User: Which surface does this nanobody cover on its target, a HicA-family addiction module toxin from Candidatus Lloydbacteria?

Target: MGEGYRRKINNCTPANVLSMFDRLGGFSTKECRRHTKVTHDKTSSATLVPRHSKINRHLLRDIIEDYLVAKLGFDEEEVYKNLKC

Starting nanobody: QVQLQESGGGLVQAGDSLRLSCAASGRTSSFATMGWFRQAPGKEREFVAASGSNTYYADSVKGRFTISRNNAKNTVYLQMNSLKPEDTAVYYCVALLLDLPLEELDPFAFFYWGQGTQVTVSS

Computed backbone of the complex, before any changes:
Amino acid sequence: MGEGYRRKINNCTPANVLSMFDRLGGFSTKECRRHTKVTHDKTSSATLVPRHSKINRHLLRDIIEDYLVAKLGFDEEEVYKNLKC
Amino acid sequence: QVQLQESGGGLVQAGDSLRLSCAASGRTSSFATMGWFRQAPGKEREFVAASGSNTYYADSVKGRFTISRNNAKNTVYLQMNSLKPEDTAVYYCVALLLDLPLEELDPFAFFYWGQGTQVTVSS
Repeated sequence: MGEGYRRKINNCTPANVLSMFDRLGGFSTKECRRHTKVTHDKTSSATLVPRHSKINRHLLRDIIEDYLVAKLGFDEEEVYKNLKC
Repeated sequence: QVQLQESGGGLVQAGDSLRLSCAASGRTSSFATMGWFRQAPGKEREFVAASGSNTYYADSVKGRFTISRNNAKNTVYLQMNSLKPEDTAVYYCVALLLDLPLEELDPFAFFYWGQGTQVTVSS
């Protein structure tokens, strides 16, 4: 994980993050009061994306590295290519 | 990497008490929500208790179980009093960076899970 990837996560909106999931494909979303629940269709494993304000960079890193990469096996570089903030 | 480690389970008699502990490691920021789920043999995982901005309990444990936290140690506790055979289950610690309302406390809302600790209550 290079320096440029870490800077990309500092100013992401909820919309930016949800768009990343849409570009990756294979996810379904459900809006809840404070969060959008994002479910991986094949495994039913889910994560939560806040609906308001900029996304905390530590939360976004956890979503990318722990959920998408470590748990679901996505390629880290590919995930970051689809994150457009 | 985040790890959750439960301890304190065991075999006890009905009416006894147990205290479960769960220590989180692998990150410097504290979790907004920590809590407990349990799974009895042949049943789905069910919510037990959660501590965040608010504290919540399943109806079946209200008045008997108390959740508490030590944020300096990244540790959550579950004090279980007046145990019943129906409380027999594997108890799982859970953690999340987000604060959740009661209606969102389901097994799929939590990403970080402990390995579980067995609690067996004999009659």

Reply: It covers a basic loop carrying R33 and R34, strands bearing H35, K37 and L48, and a helical face with L59, D62, D66 and Y67, mostly through CDR3. Numbering is sequential along each chain, not an antibody scheme. All structures and binding outcomes here are computed, not measured.

User: What does E103I+F108Y do to the nanobody? E103 forms a salt bridge with target R33, and F108 rests on target S44.

Reply: Predicted affinity falls, so the starting design remains the reference, the best so far. The variant has no reliable modelled placement, so contacts cannot explain the loss.

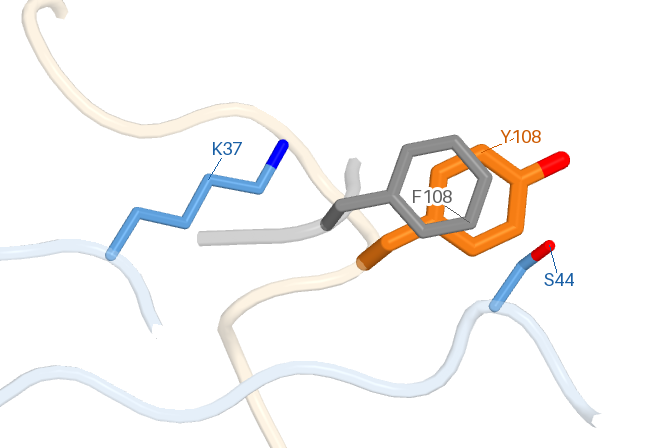
F108Y near target K37 and S44, with the old side chain gray, the new one orange and target residues blue. Each close-up shows one of several predicted models, with close polar atoms joined by dashes; the text follows the consensus of the predictions, so the two can differ.

User: And D99G+F111E? D99 pairs with target R34, while F111 lies against target D66, Y67 and K71.

Reply: Predicted binding is reduced, and the binding geometry is again uncertain. Removing a salt bridge and putting an acid near D66 could each be costly.

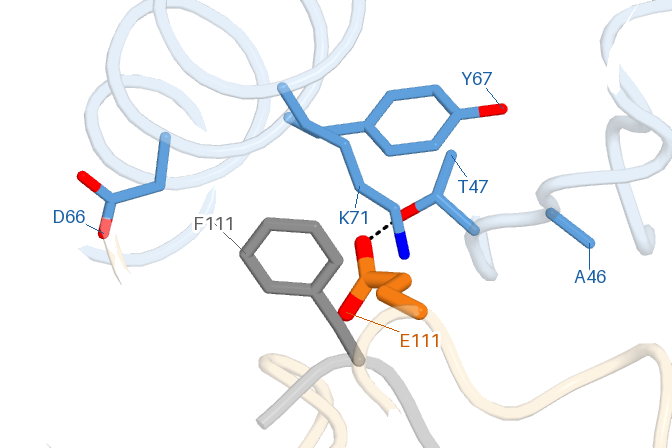
F111E beside target D66, Y67 and K71.

User: What about P101D+F108E? P101 grazes target R33, and F108 sits on target S44.

Reply: Predicted affinity rises sharply, and this variant becomes the reference. D101 forms salt bridges with target R33 and R34, while E108 only brushes target S45 and A46. Binder L100 and F111 lose their packing against target L48 and Y67, respectively. An acid meeting neighboring arginines is a plausible source of the gain, though neither substitution is tested alone.

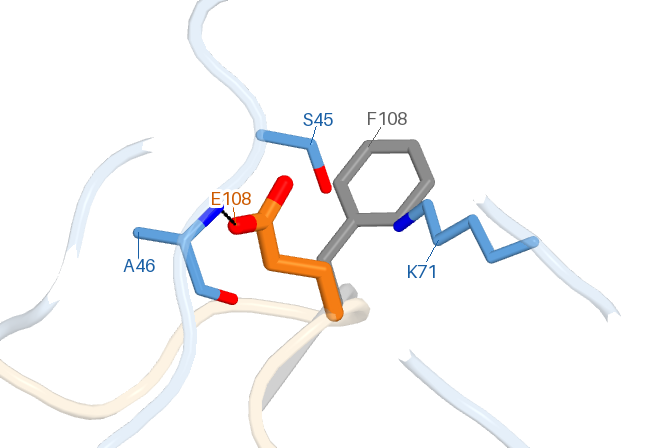
F108E near target S45, A46 and K71, with the old binder laid onto the new pose.

User: On that background, how does A109V+F111Y fare? A109 has no consistent contact, and F111 now leans on target D62.

Reply: The modelled interface improves, and both substitutions join the reference. V109 reaches target L48, and Y111 lies against target T47, D66 and Y67. Valine may fill a hydrophobic gap, while tyrosine may suit a partly polar surface.

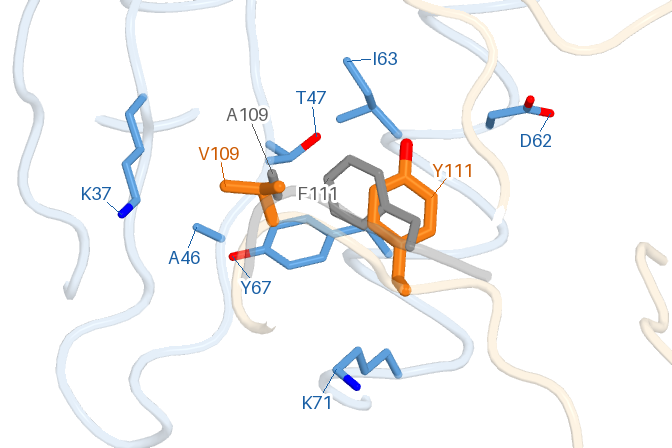
A109V+F111Y near target T47, D62 and Y67, with the old binder superposed on the new pose.

User: What happens with E103R+Y111W? E103 has no lasting contact in this reference, and Y111 covers target T47, D66 and Y67.

Reply: This is expected to be a weaker binder. W111 hydrogen-bonds to the backbone of target A46 and touches T47, D62, I63, Y67 and K71. R103 finds no steady partner, and binder D101 loses its bridge to target R34. Positive charge near the basic loop, or a bulkier ring shifting CDR3, may be responsible.

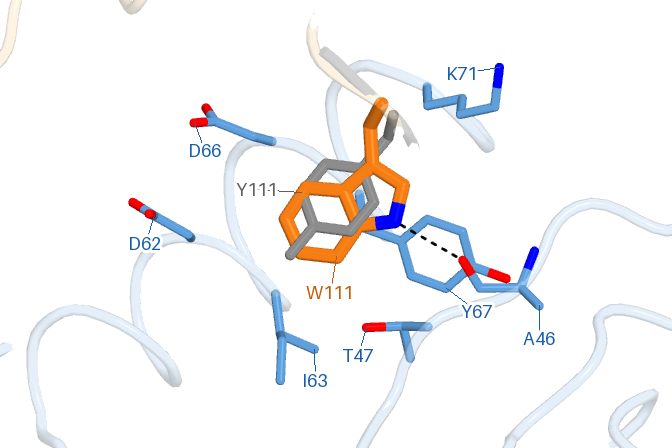
Y111W among target A46, T47, I63 and Y67.

User: How about D99N+E104L? D99 holds target R34 by a salt bridge and a backbone hydrogen bond. E104 hydrogen-bonds to target H35 and lies against it and L48.

Reply: Predicted affinity falls steeply. N99 merely skims H35, and L104 contacts target C32 and L48 without the hydrogen bond, although binder L97 gains contact with target D62. Neutral side chains probably cannot replace the acids' polar interactions.

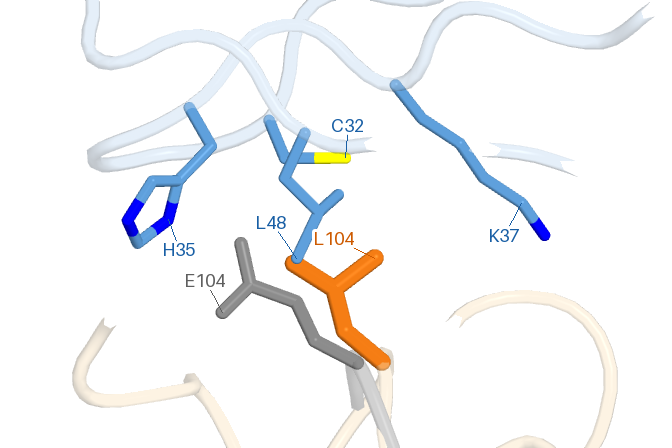
E104L near target C32, H35 and L48.

User: And L97H+D101W? L97 rests on target H58 and L59, and D101 bridges target R33 and R34.

Reply: The modelled interface deteriorates badly. H97 keeps those neighbors and adds a hydrogen bond to target D62, and binder R27 gains a bridge to target D66. However, W101 only lies against the arginines, and binder D99 loses its backbone hydrogen bond to R34. Lost charge pairing likely outweighs the additions.

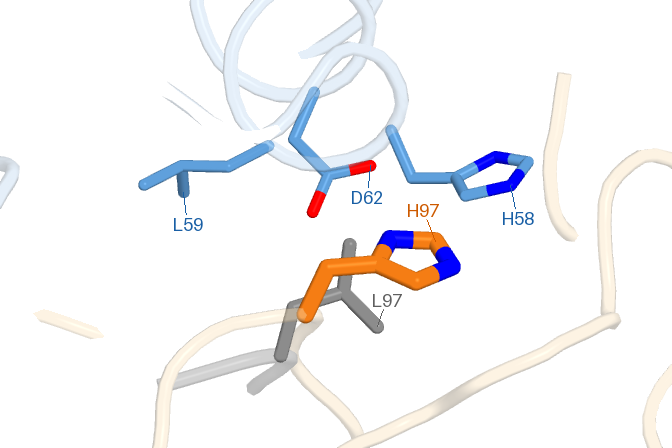
L97H beside target H58, L59 and D62.

User: What does D106P+Y112T do? D106 pairs with target K37, and Y112 hydrogen-bonds to target D62 and D66.

Reply: Predicted binding is greatly reduced. P106 hardly reaches K37, and T112 only grazes D66. Binder R27 picks up target R61, E65 and D66, apparently without compensating. Proline has no charge to offer, and threonine is probably too short to replace tyrosine.

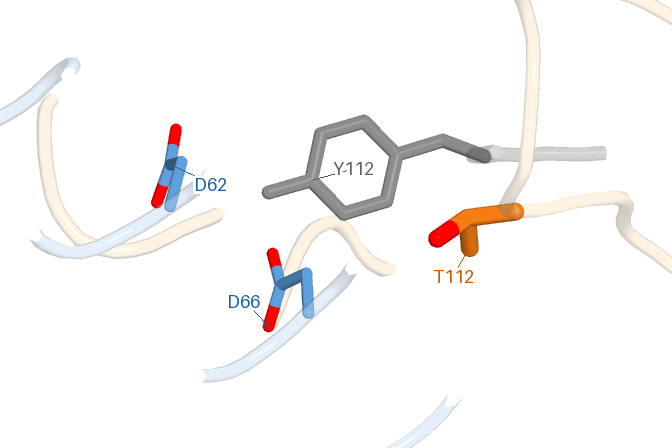
Y112T with target D62 and D66.

User: What about L98G+D101W? L98 nestles among target H35, L48, P50 and L59, and D101 pairs with the loop arginines.

Reply: A much weaker binder is expected. No dependable pose emerges, so any reason is tentative, but glycine would leave a largely hydrophobic patch uncovered, and tryptophan removes the charge.

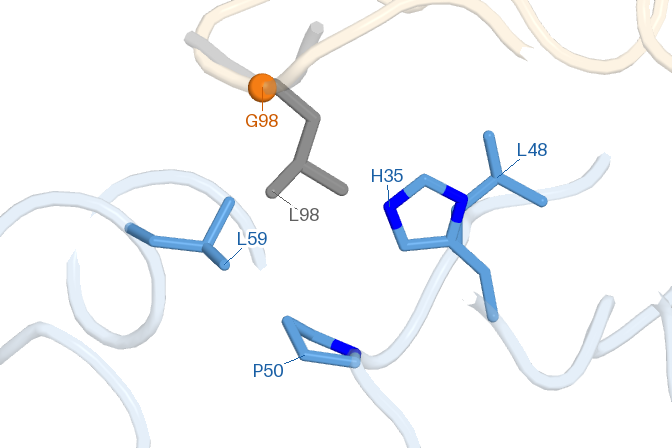
L98G among target H35, L48, P50 and L59, with the variant laid onto the earlier design's pose.

User: How does D101Q+Y111L compare? D101 bridges target R33 and R34, and Y111 contacts target T47, D66 and Y67.

Reply: Predicted affinity falls. Q101 touches R34 with no salt bridge, and L111 keeps D66 and Y67 but loses T47. Polarity alone may be insufficient at 101, or leucine may cover this surface less well than a ring.

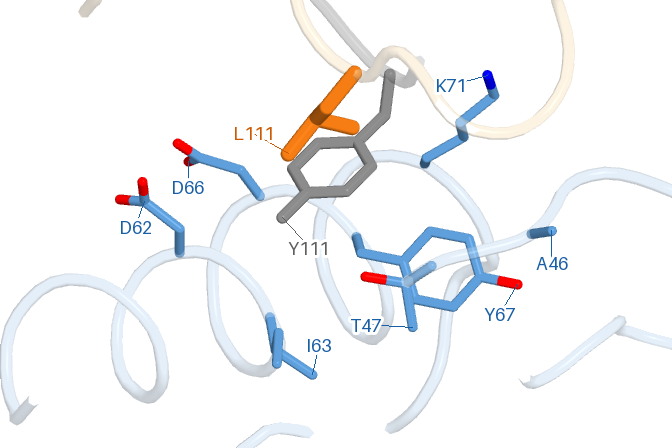
Y111L near target T47, D66 and Y67.

User: And L97M+E104L? L97 sits against target H58 and L59, while E104 touches target L48 and hydrogen-bonds to H35.

Reply: Predicted binding is markedly reduced. M97 moves to target D62, and L104 meets target C32, H35 and L48 but cannot hydrogen-bond through its side chain. Binder D99 loses its backbone bond to target R34, and D101 its bridge to R33, suggesting a looser grip on the whole loop.

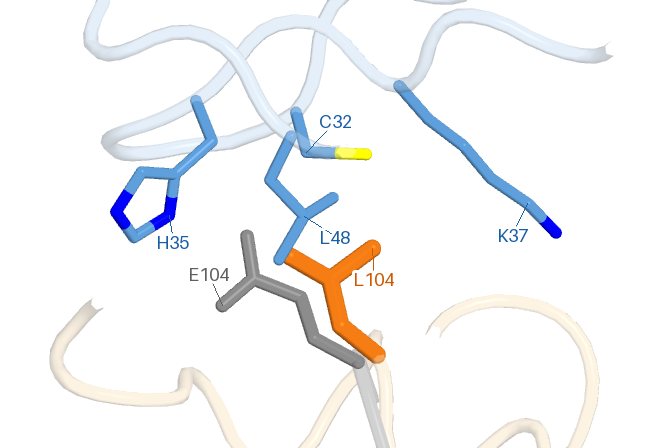
E104L beside target C32, H35 and L48.

User: What follows from L100I+E104M? L100 lightly touches target R34, H35 and L48, and E104 engages the latter two.

Reply: The modelled interface deteriorates severely. I100 just brushes R34, and M104 preserves the packing without the hydrogen bond. Binder L97 trades target H58 for D62, L98 leaves H35, and D99 loses its backbone bond to R34. Glutamate's bond to H35 may help position CDR3, although every replacement at 104 comes with another substitution.

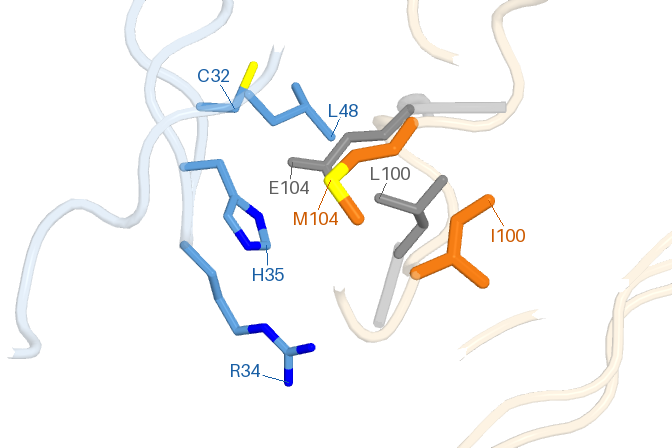
L100I+E104M near target R34, H35 and L48.

User: How about D101G+Y112F? D101 pairs with target R33 and R34, and Y112 hydrogen-bonds to target D62 and D66.

Reply: The variant is expected to bind more weakly. G101 scarcely contacts R34, and F112 lies against both acids without hydrogen bonds. Both the missing charge and the missing hydroxyl could contribute.

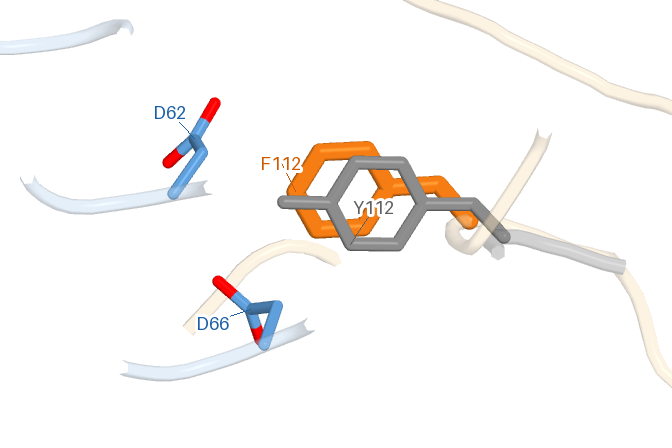
Y112F beside target D62 and D66.

User: And R27L+F110I? R27, in CDR1, forms a salt bridge with target D62, and F110 grazes target K71.

Reply: Predicted affinity falls a long way. L27 has no stable contact, while I110 still grazes K71. The lost salt bridge is the simplest explanation, though F110 might also support the shape of CDR3.

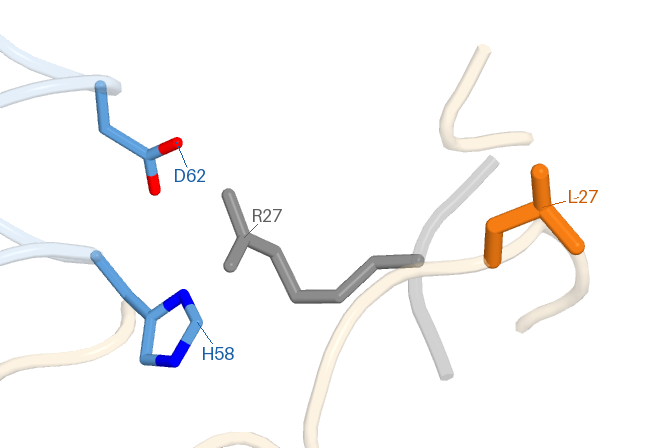
R27L near target H58 and D62.

User: What does D99W+Y111R do? D99 grips target R34, and Y111 lies across target T47, D66 and Y67.

Reply: Predicted binding is strongly reduced. W99 only skims R34 and H35. R111 hydrogen-bonds to T47, keeps D66 and Y67, and bridges target D62, but binder R27 loses its own bridge there. Binder L97 shifts from target H58 to D62, and E104 leaves target L48. The new arginine may simply displace R27, while the acid at 99 goes unreplaced.

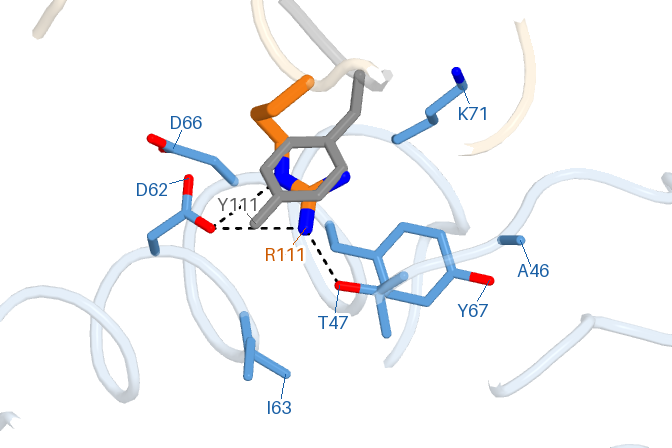
Y111R among target T47, D62, D66 and Y67.

User: What about L100W+Y111F? L100 brushes target R34, H35 and L48, and Y111 rests on target T47, D66 and Y67.

Reply: This is expected to be a far weaker binder. W100 hardly touches R34, and F111 contacts Y67 and K71, leaving T47 and D66. Binder D99 gains packing against R34 but loses its backbone bond there. Bulk at 100 may disturb that neighbor, and the hydroxyl at 111 may help seat the ring.

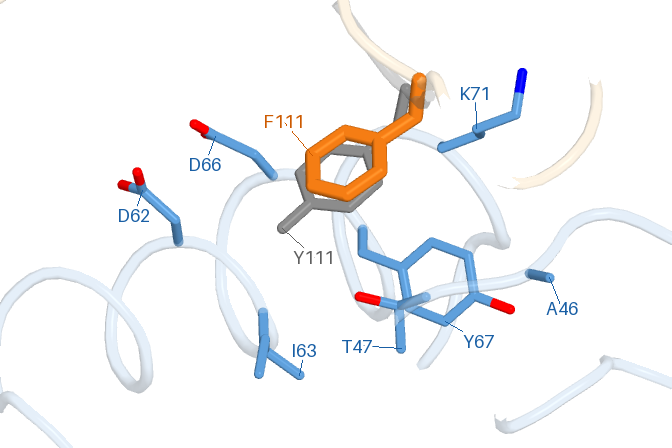
Y111F near target T47, D66, Y67 and K71.

User: And G52S+D106E? G52, in CDR2, has no regular target contact, and D106 pairs with target K37.

Reply: Predicted binding is improved, making this the reference. E106 keeps the salt bridge, S52 still lacks a steady partner, and binder E108 gains packing against target S44. The longer acid may let CDR3 settle better, but the contacts do not clearly explain the gain or separate the substitutions.

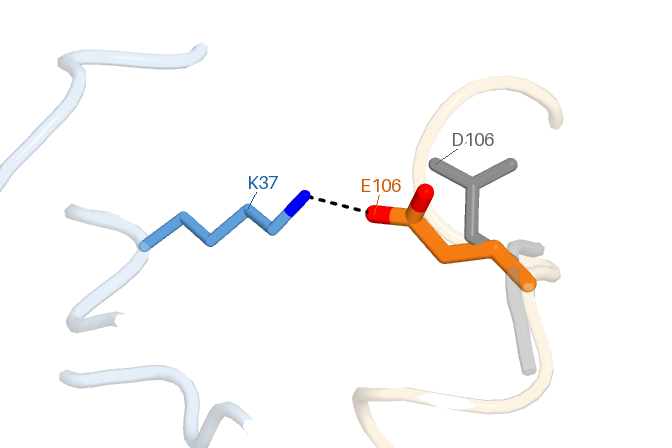
D106E with target K37.

User: Which design is best overall?

Reply: The one carrying G52S+P101D+D106E+F108E+A109V+F111Y. Its predicted binding is greatly improved over the start, and its interface is modelled with confidence.

Final nanobody: QVQLQESGGGLVQAGDSLRLSCAASGRTSSFATMGWFRQAPGKEREFVAASSSNTYYADSVKGRFTISRNNAKNTVYLQMNSLKPEDTAVYYCVALLLDLDLEELEPEVFYYWGQGTQVTVSS

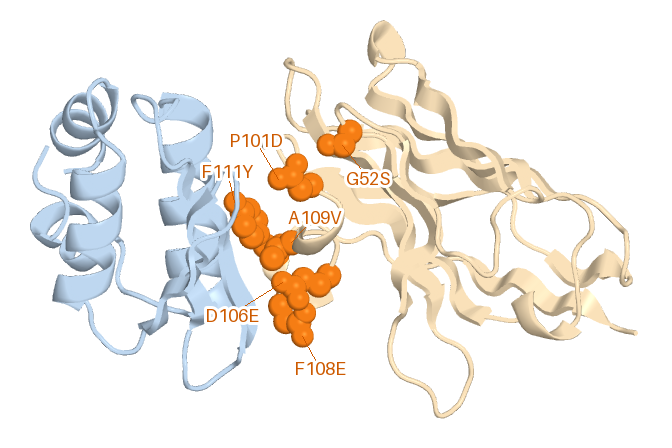
The final complex, with the target pale blue, the binder pale orange and side chains that differ from the start as orange spheres.

User: What does this target want from a binder?

Reply: The predictions favor acids facing its basic side: binder D99 at target R34, D101 at R33 and R34, and E106 at K37, with E104 hydrogen-bonding to H35. In the middle they favor aliphatic side chains: binder L97 on target H58 and L59, L98 among H35, L48, P50 and L59, and V109 on L48.

Along the target's acidic helix, they favor binder R27 pairing with D62, Y111 lying on D62, D66 and Y67, and Y112 hydrogen-bonding to D62 and D66. Backbone hydrogen bonds also link binder E108 to target A46 and binder F110 to target K71.

Because substitutions come in pairs, these preferences are inferences. The predictions argue against neutralizing the acids at 99, 101, 104 or 106, replacing R27 or either interface tyrosine, stripping L98 or adding bulk at 100. New contacts are no guarantee of higher predicted affinity when existing salt bridges and hydrogen bonds are lost.